Researcher: The target is a lipoyl-binding domain-containing protein from Chloroflexota, possibly just one domain of it. The site is a face of strands and adjoining loops, and the binder is a helical minibinder of 68 residues.

Target: MALIEVKMPKYGMTMTHGIIAKWHVSEGDHIEKGQPLLTIETEKVSTDLEAPASGTVVELTFAQDDEAEVGAVIAYIEES

Starting binder: SEDSSAEGRRARRARRRRVRARVLAVVRDLVARGASEREKEEMREVARRLAEEDESSRDFARALIRML

Predicted starting complex, target first:
């Protein structure tokens, strides 16, 4: 089993952070690779970030409406 | 004030995230280099204490133990 770090991606050259507009999953949920995890909002775009692996959502480290810096771990997934 | 309280909560979450990153890095290293069972058990004990001292870390700690 592997513990996967999901990080706030960089969508544009000047992006320094994104807002957690909505979580589509909860801690304890089973998820599939490619499933939408959350909607990220930036100055220029609102888009979904997809699960990088199938497994269980272990932890969501930022709340809805929180600001997360690029590269911050926003979730942990235990790959199954 | 309200801003100080919100700032305090953000600071605590940030510290928690840093601790998680550090502990996960150690566990990954132990697994990658095929560490001894003694080293792994010492890290399992660290993970167990994390879960005992901070209820919100319970599931993270259990996942670490499963990696080892």
């Amino acid at each position: 089993m592997a513990l996967i770090e999901v990080k706030m991606p960089k969508y544009g050259m000047t992006m320094t952070h994104g807002i957690i507009a909505k979580w589509h999953v909860s801690e304890g949920d089973h998820i599939e690779k490619g499933q939408p995890l959350l909607t990220i909002e930036t100055e220029k775009v609102s888009t979904d970030l997809e699960a990088p692996a199938s497994g269980t959502v272990v932890e969501l480290t930022f709340a809805q409406d929180d600001e997360a810096e690029v590269g911050a771990v926003i979730a942990y997934i235990e790959e199954s | 004030s309200e801003d100080s309280s919100a700032e305090g909560r953000r600071a605590r979450r940030a510290r928690r995230r840093r601790v998680r990153a550090r502990v996960l890095a150690v566990v990954r290293d132990l697994v990658a280099r095929g560490a001894s069972e003694r080293e792994k058990e010492e890290m399992r004990e660290v993970a167990r204490r994390l879960a005992e001292e901070d209820e919100s870390s319970r599931d993270f700690a259990r996942a670490l133990i499963r990696m080892l």

Modeller: Every structure and outcome here comes from computation, not an assay. In the starting model, the binder's first and third helices lie against the target's Leu3 and Tyr76, among the acidic Glu5, Glu59, Asp66 and Glu78. Each step makes substitutions in the parent sequence, the best binder so far, and is compared with it.

Researcher: What does R16N/A63M/R66K do?

Modeller: It ranks far lower, with no reliable pose. In the parent, first-helix Arg16 grazes the target's Glu59, while on the third helix Ala63 rests on Leu3 and Arg66 forms a salt bridge with Glu78. Methionine might crowd the interface, or lysine might bridge less well, but the effects can't be separated.

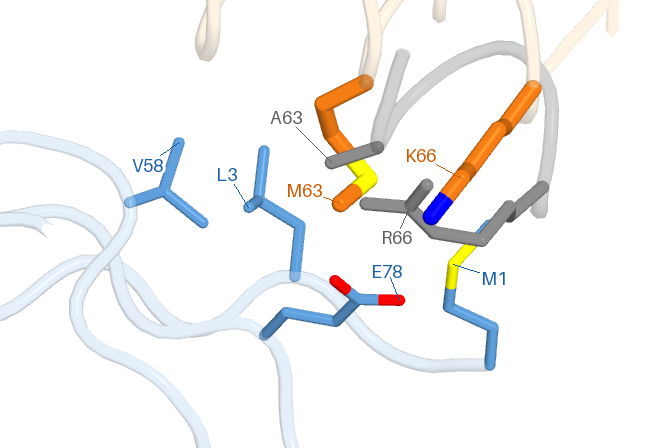
A63M and R66K near the target's Met1, Leu3, Val58 and Glu78, with old side chains gray, new ones orange and target residues blue. In every panel, a dashed line is a polar contact in that particular model; some don't hold up in repeat predictions, and the text doesn't count them.

Researcher: And A21S, in the first helix?

Modeller: Computed binding goes down. Ala21 only brushes the target's Tyr76, whereas serine hydrogen-bonds to Glu5. Meanwhile the binder's Arg17 leaves the target's Thr61 and Phe62 for Glu69 and Ala72. The new bond may not repay that rearrangement.

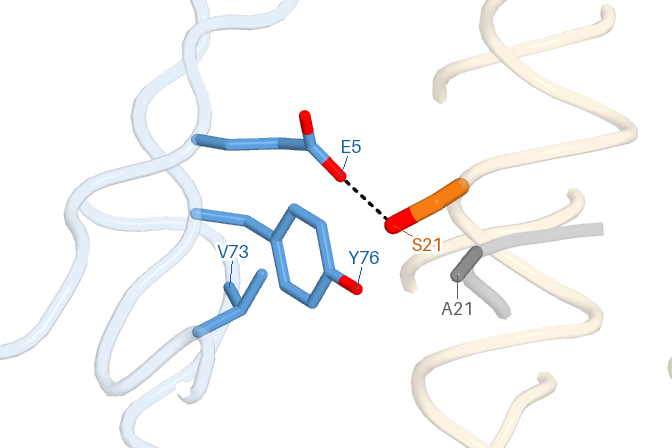
A21S beside the target's Glu5, Val73 and Tyr76.

Researcher: How does L24F/D59E/F60L fare?

Modeller: It is expected to hurt. The binder's Leu24 and Phe60, on the first and third helices, both pack against the target's Leu3 and Tyr76. Phe24 gives up Tyr76, and Leu60 trades Leu3 for Val58. Binder residue 59 hardly reaches Val58 either way. The hydrophobic fit seems poorer, though no substitution is isolated.

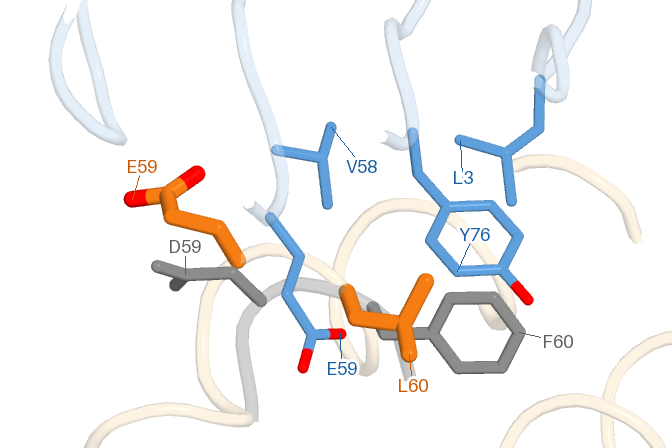
F60L and D59E with the target's Leu3, Val58, Glu59 and Tyr76.

Researcher: What about R17F/A21F/M67L?

Modeller: That is computed to be strongly unfavorable, and the binder's placement becomes uncertain. The parent's Arg17 hydrogen-bonds to the target's Thr61 backbone, which a phenylalanine side chain cannot do. Ala21 lies near Tyr76, perhaps with little room for a ring, and third-helix Met67 touches Leu3. Any of these changes could contribute.

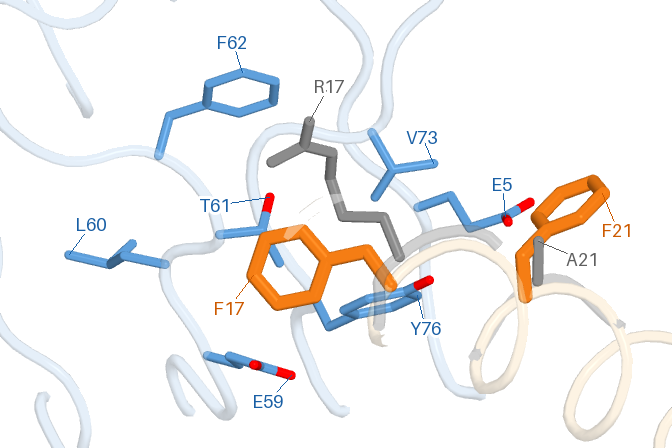
R17F and A21F laid onto the parent's pose, near the target's Glu5, Thr61, Phe62 and Tyr76.

Researcher: What happens with L24D?

Modeller: Computed binding goes down sharply, leaving no trustworthy pose. Leu24 nestles among the target's Leu3, Glu5 and Tyr76. Aspartate would probably lose that nonpolar packing and put a negative charge beside Glu5.

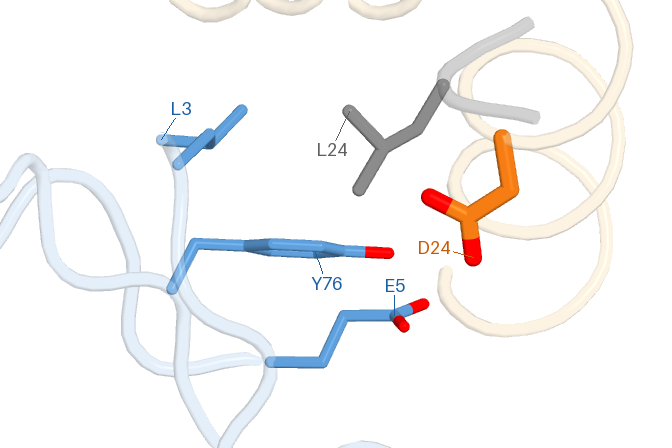
L24D laid onto the parent's pose, with the target's Leu3, Glu5 and Tyr76.

Researcher: And A63N?

Modeller: It ranks lower. Like the binder's Ala63, asparagine contacts the target's Leu3, and it also reaches Glu78. No lost contact explains the result, though a polar amide may be a poor neighbor for leucine.

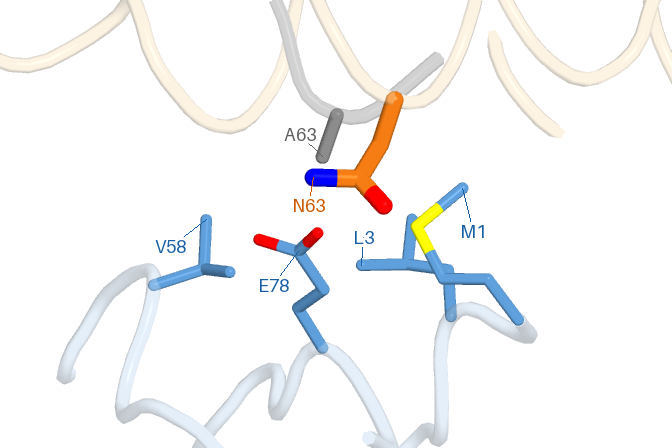
A63N near the target's Met1, Leu3, Val58 and Glu78.

Researcher: What does R13P do in the first helix?

Modeller: It is expected to hurt badly, and no dependable pose emerges. Arg13 pairs with the target's Asp66. Proline has no charge to offer and, lacking a backbone NH, may also distort the helix.

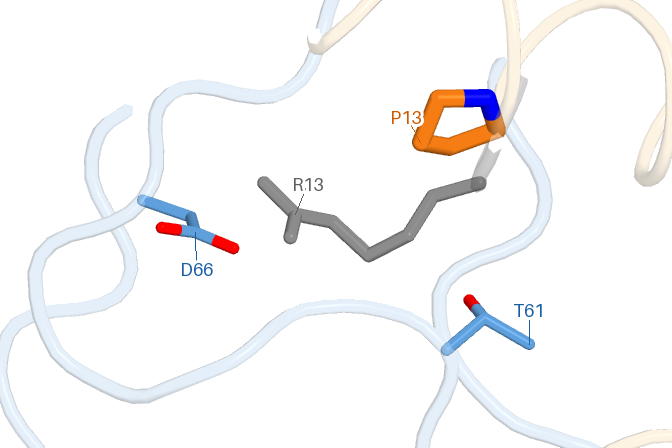
R13P with the target's Thr61 and Asp66.

Researcher: Further along that helix, what about R28Q?

Modeller: It ranks much lower. Arg28 makes a salt bridge with the target's Glu5 and a hydrogen bond to the Leu3 backbone; neutral glutamine just skims Leu3. The binder's Arg17, Arg20 and Leu24 lose contacts too, suggesting that in this parent the arginine steadies the whole helix against the target.

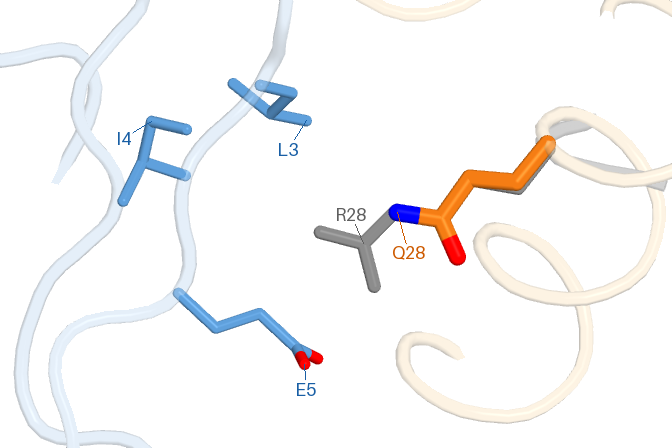
R28Q beside the target's Leu3, Ile4 and Glu5.

Researcher: How does F60W compare?

Modeller: It is computed to be highly unfavorable, with no convincing placement. Phe60 sits against the target's Leu3 and Tyr76. Tryptophan's larger ring may not fit there, but without a pose that remains a guess.

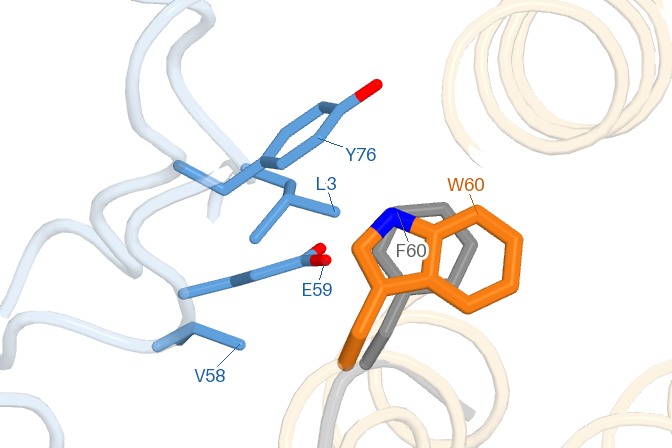
F60W among the target's Leu3, Val58, Glu59 and Tyr76.

Researcher: And R17L/R20D/A63V?

Modeller: Computed binding goes down steeply, and the pose is unresolved. Leucine cannot make Arg17's hydrogen bond to the target's Thr61. First-helix Arg20 bridges to the target's Glu59, which aspartate would likely repel, and valine adds branching where Ala63 meets Leu3. Their individual shares are unknown.

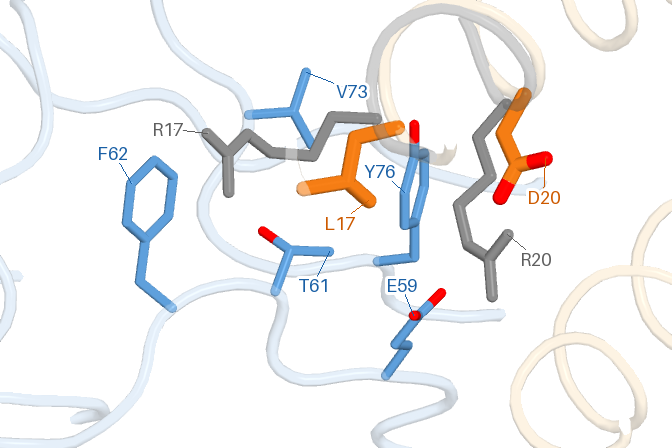
R17L and R20D laid onto the parent's pose, near the target's Glu59, Thr61, Phe62 and Tyr76.

Researcher: What does R28K do?

Modeller: It ranks higher and becomes the parent sequence. Lysine keeps the salt bridge to the target's Glu5 but drops the hydrogen bond to the Leu3 backbone. With the glutamine result, this suggests that charge matters more here than that bond. The contacts don't show why lysine outranks arginine.

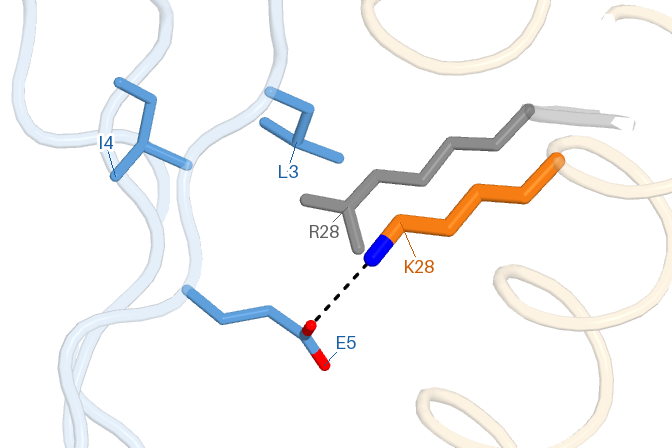
R28K beside the target's Leu3, Ile4 and Glu5.

Researcher: What about L24A?

Modeller: It is expected to hurt greatly. Alanine scarcely reaches the target's Leu3, Glu5 and Tyr76, all of which leucine packs against, and the binder's Phe60 and Ala63 come away from Leu3. Being nonpolar is apparently not enough; the side chain must also fill the space.

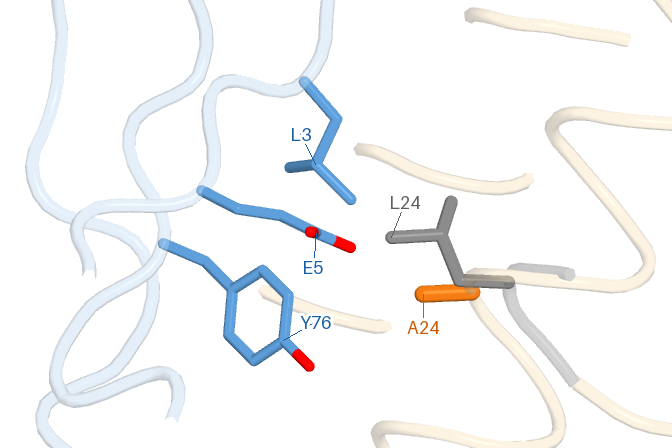
L24A with the target's Leu3, Glu5 and Tyr76.

Researcher: How does R20A/E52R/D59F fare?

Modeller: Computed binding goes up, and all three substitutions carry forward. Where the binder's Asp59 only grazes the target's Val58, Phe59 packs on Glu27, Gly28 and Val58. Ala20 gives up arginine's packing and its salt bridge to the target's Glu59, but the binder's Arg16 now pairs with both Glu59 and Glu27. Second-helix residue 52 makes no lasting contact before or after. Added packing and less negative charge facing an acidic site are plausible reasons, though neither is isolated.

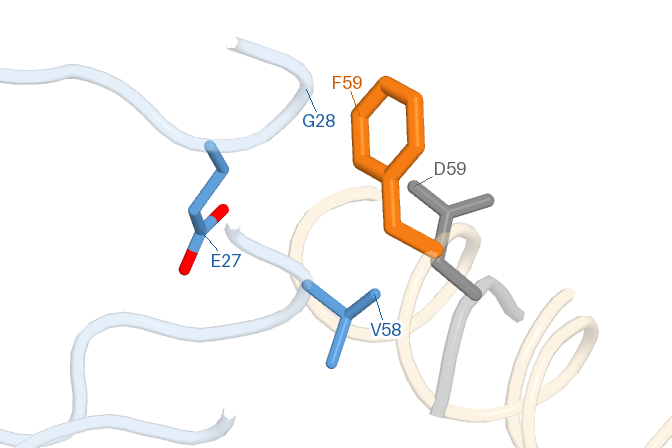
D59F near the target's Glu27, Gly28 and Val58.

Researcher: And K28Q in this parent?

Modeller: The ranking is essentially unchanged, so lysine stays. Glutamine loses the salt bridge to the target's Glu5 and finds no stable partner. The same residue is very costly in the starting design, so the revised interface may depend less on this charge.

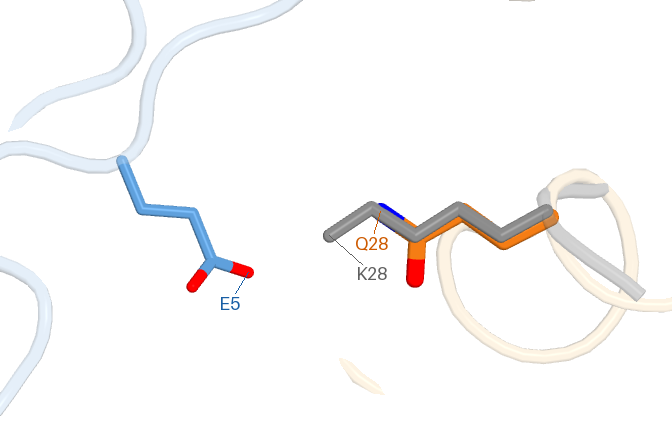
K28Q beside the target's Glu5.

Researcher: What happens with R16Q/R17N/A63M?

Modeller: It ranks far lower. Gln16 loses arginine's salt bridges to the target's Glu27 and Glu59. Asn17 keeps the Thr61 backbone bond but no longer reaches Phe62. Binder residue 63 shifts from the target's Glu78 to Met1, Leu3 and Val58, while the binder's Phe60 and Met67 lose Leu3. Methionine may be displacing them, but the lost charges could matter as much.

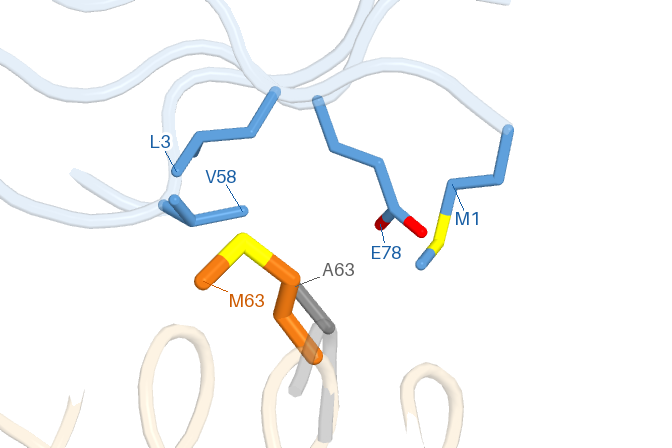
A63M with the target's Met1, Leu3, Val58 and Glu78.

Researcher: What about S56F, in the loop before the third helix?

Modeller: It is computed to be favorable, giving a new parent sequence. Ser56 barely meets the target's Glu27, and Phe56 only brushes Glu59. The gain appears next door, where the binder's Ser57 now hydrogen-bonds to the target's Val58 backbone and to Glu59, although Arg16 loses its bridge to Glu27. The ring may act indirectly, by settling the loop against the strand.

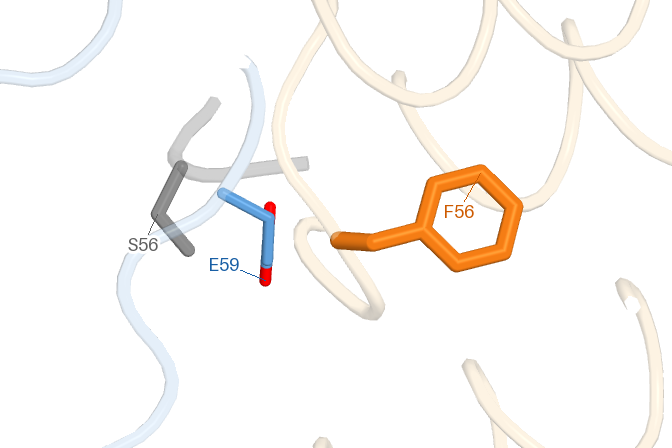
S56F near the target's Glu59, with the old binder laid onto the new pose.

Researcher: And R13D/R17W/L24I?

Modeller: Computed binding goes down a long way. Asp13 loses arginine's salt bridge and would bring a like charge toward the target's Asp66. Trp17 packs on Thr61, Phe62 and Ala72 but lacks the backbone hydrogen bond. Ile24 keeps Leu3 and Tyr76 but loses Glu5, and the binder's Phe60 slips off Leu3. The cost can't be assigned to one substitution.

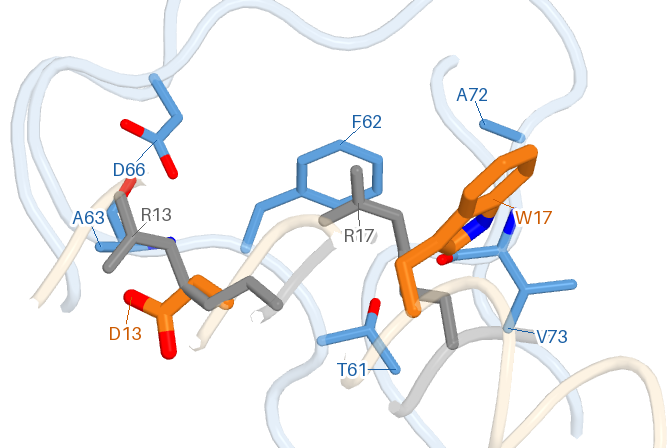
R17W and R13D near the target's Thr61, Phe62, Asp66 and Ala72.

Researcher: Which design comes out best overall?

Modeller: The one carrying R20A/R28K/E52R/S56F/D59F. It ranks far higher than the start, and its interface is predicted with confidence.

Final binder: SEDSSAEGRRARRARRRRVAARVLAVVKDLVARGASEREKEEMREVARRLAREDEFSRFFARALIRML

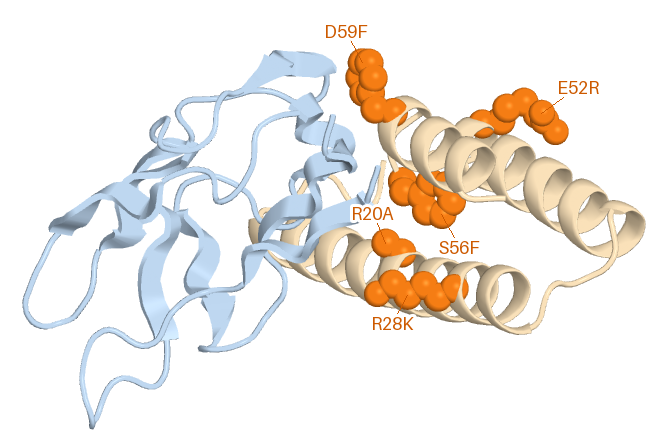
The whole final complex, with the target pale blue, the binder pale orange and side chains that differ from the start as orange spheres.

Researcher: So what does this target want from a binder?

Modeller: The predictions favor a closely fitted hydrophobic center, with the binder's Leu24 and Phe60 on the target's Leu3 and Tyr76, and Met67 alongside on Leu3. Phe59 extends the packing to Glu27, Gly28 and Val58, though its support comes from a combined step. Phenylalanine at binder position 56 is favored too, apparently because it lets Ser57 bond to the target's strand.

Around that center, they favor positive side chains facing the target's acids: Arg13 with Asp66, Arg16 with Glu59, Lys28 with Glu5 and Arg66 with Glu78. Arg17 adds a backbone hydrogen bond and packing at the Thr61 and Phe62 loop. Not every salt bridge is needed, since Arg20 can go in combination and the charge at 28 matters little in the later parent tested.

In the binder, the predictions argue against a small or acidic residue at 24, tryptophan at 60, proline at 13 and serine at 21. Every variant replacing Arg17 or enlarging the binder's Ala63 also ranks lower, although most of those include other substitutions.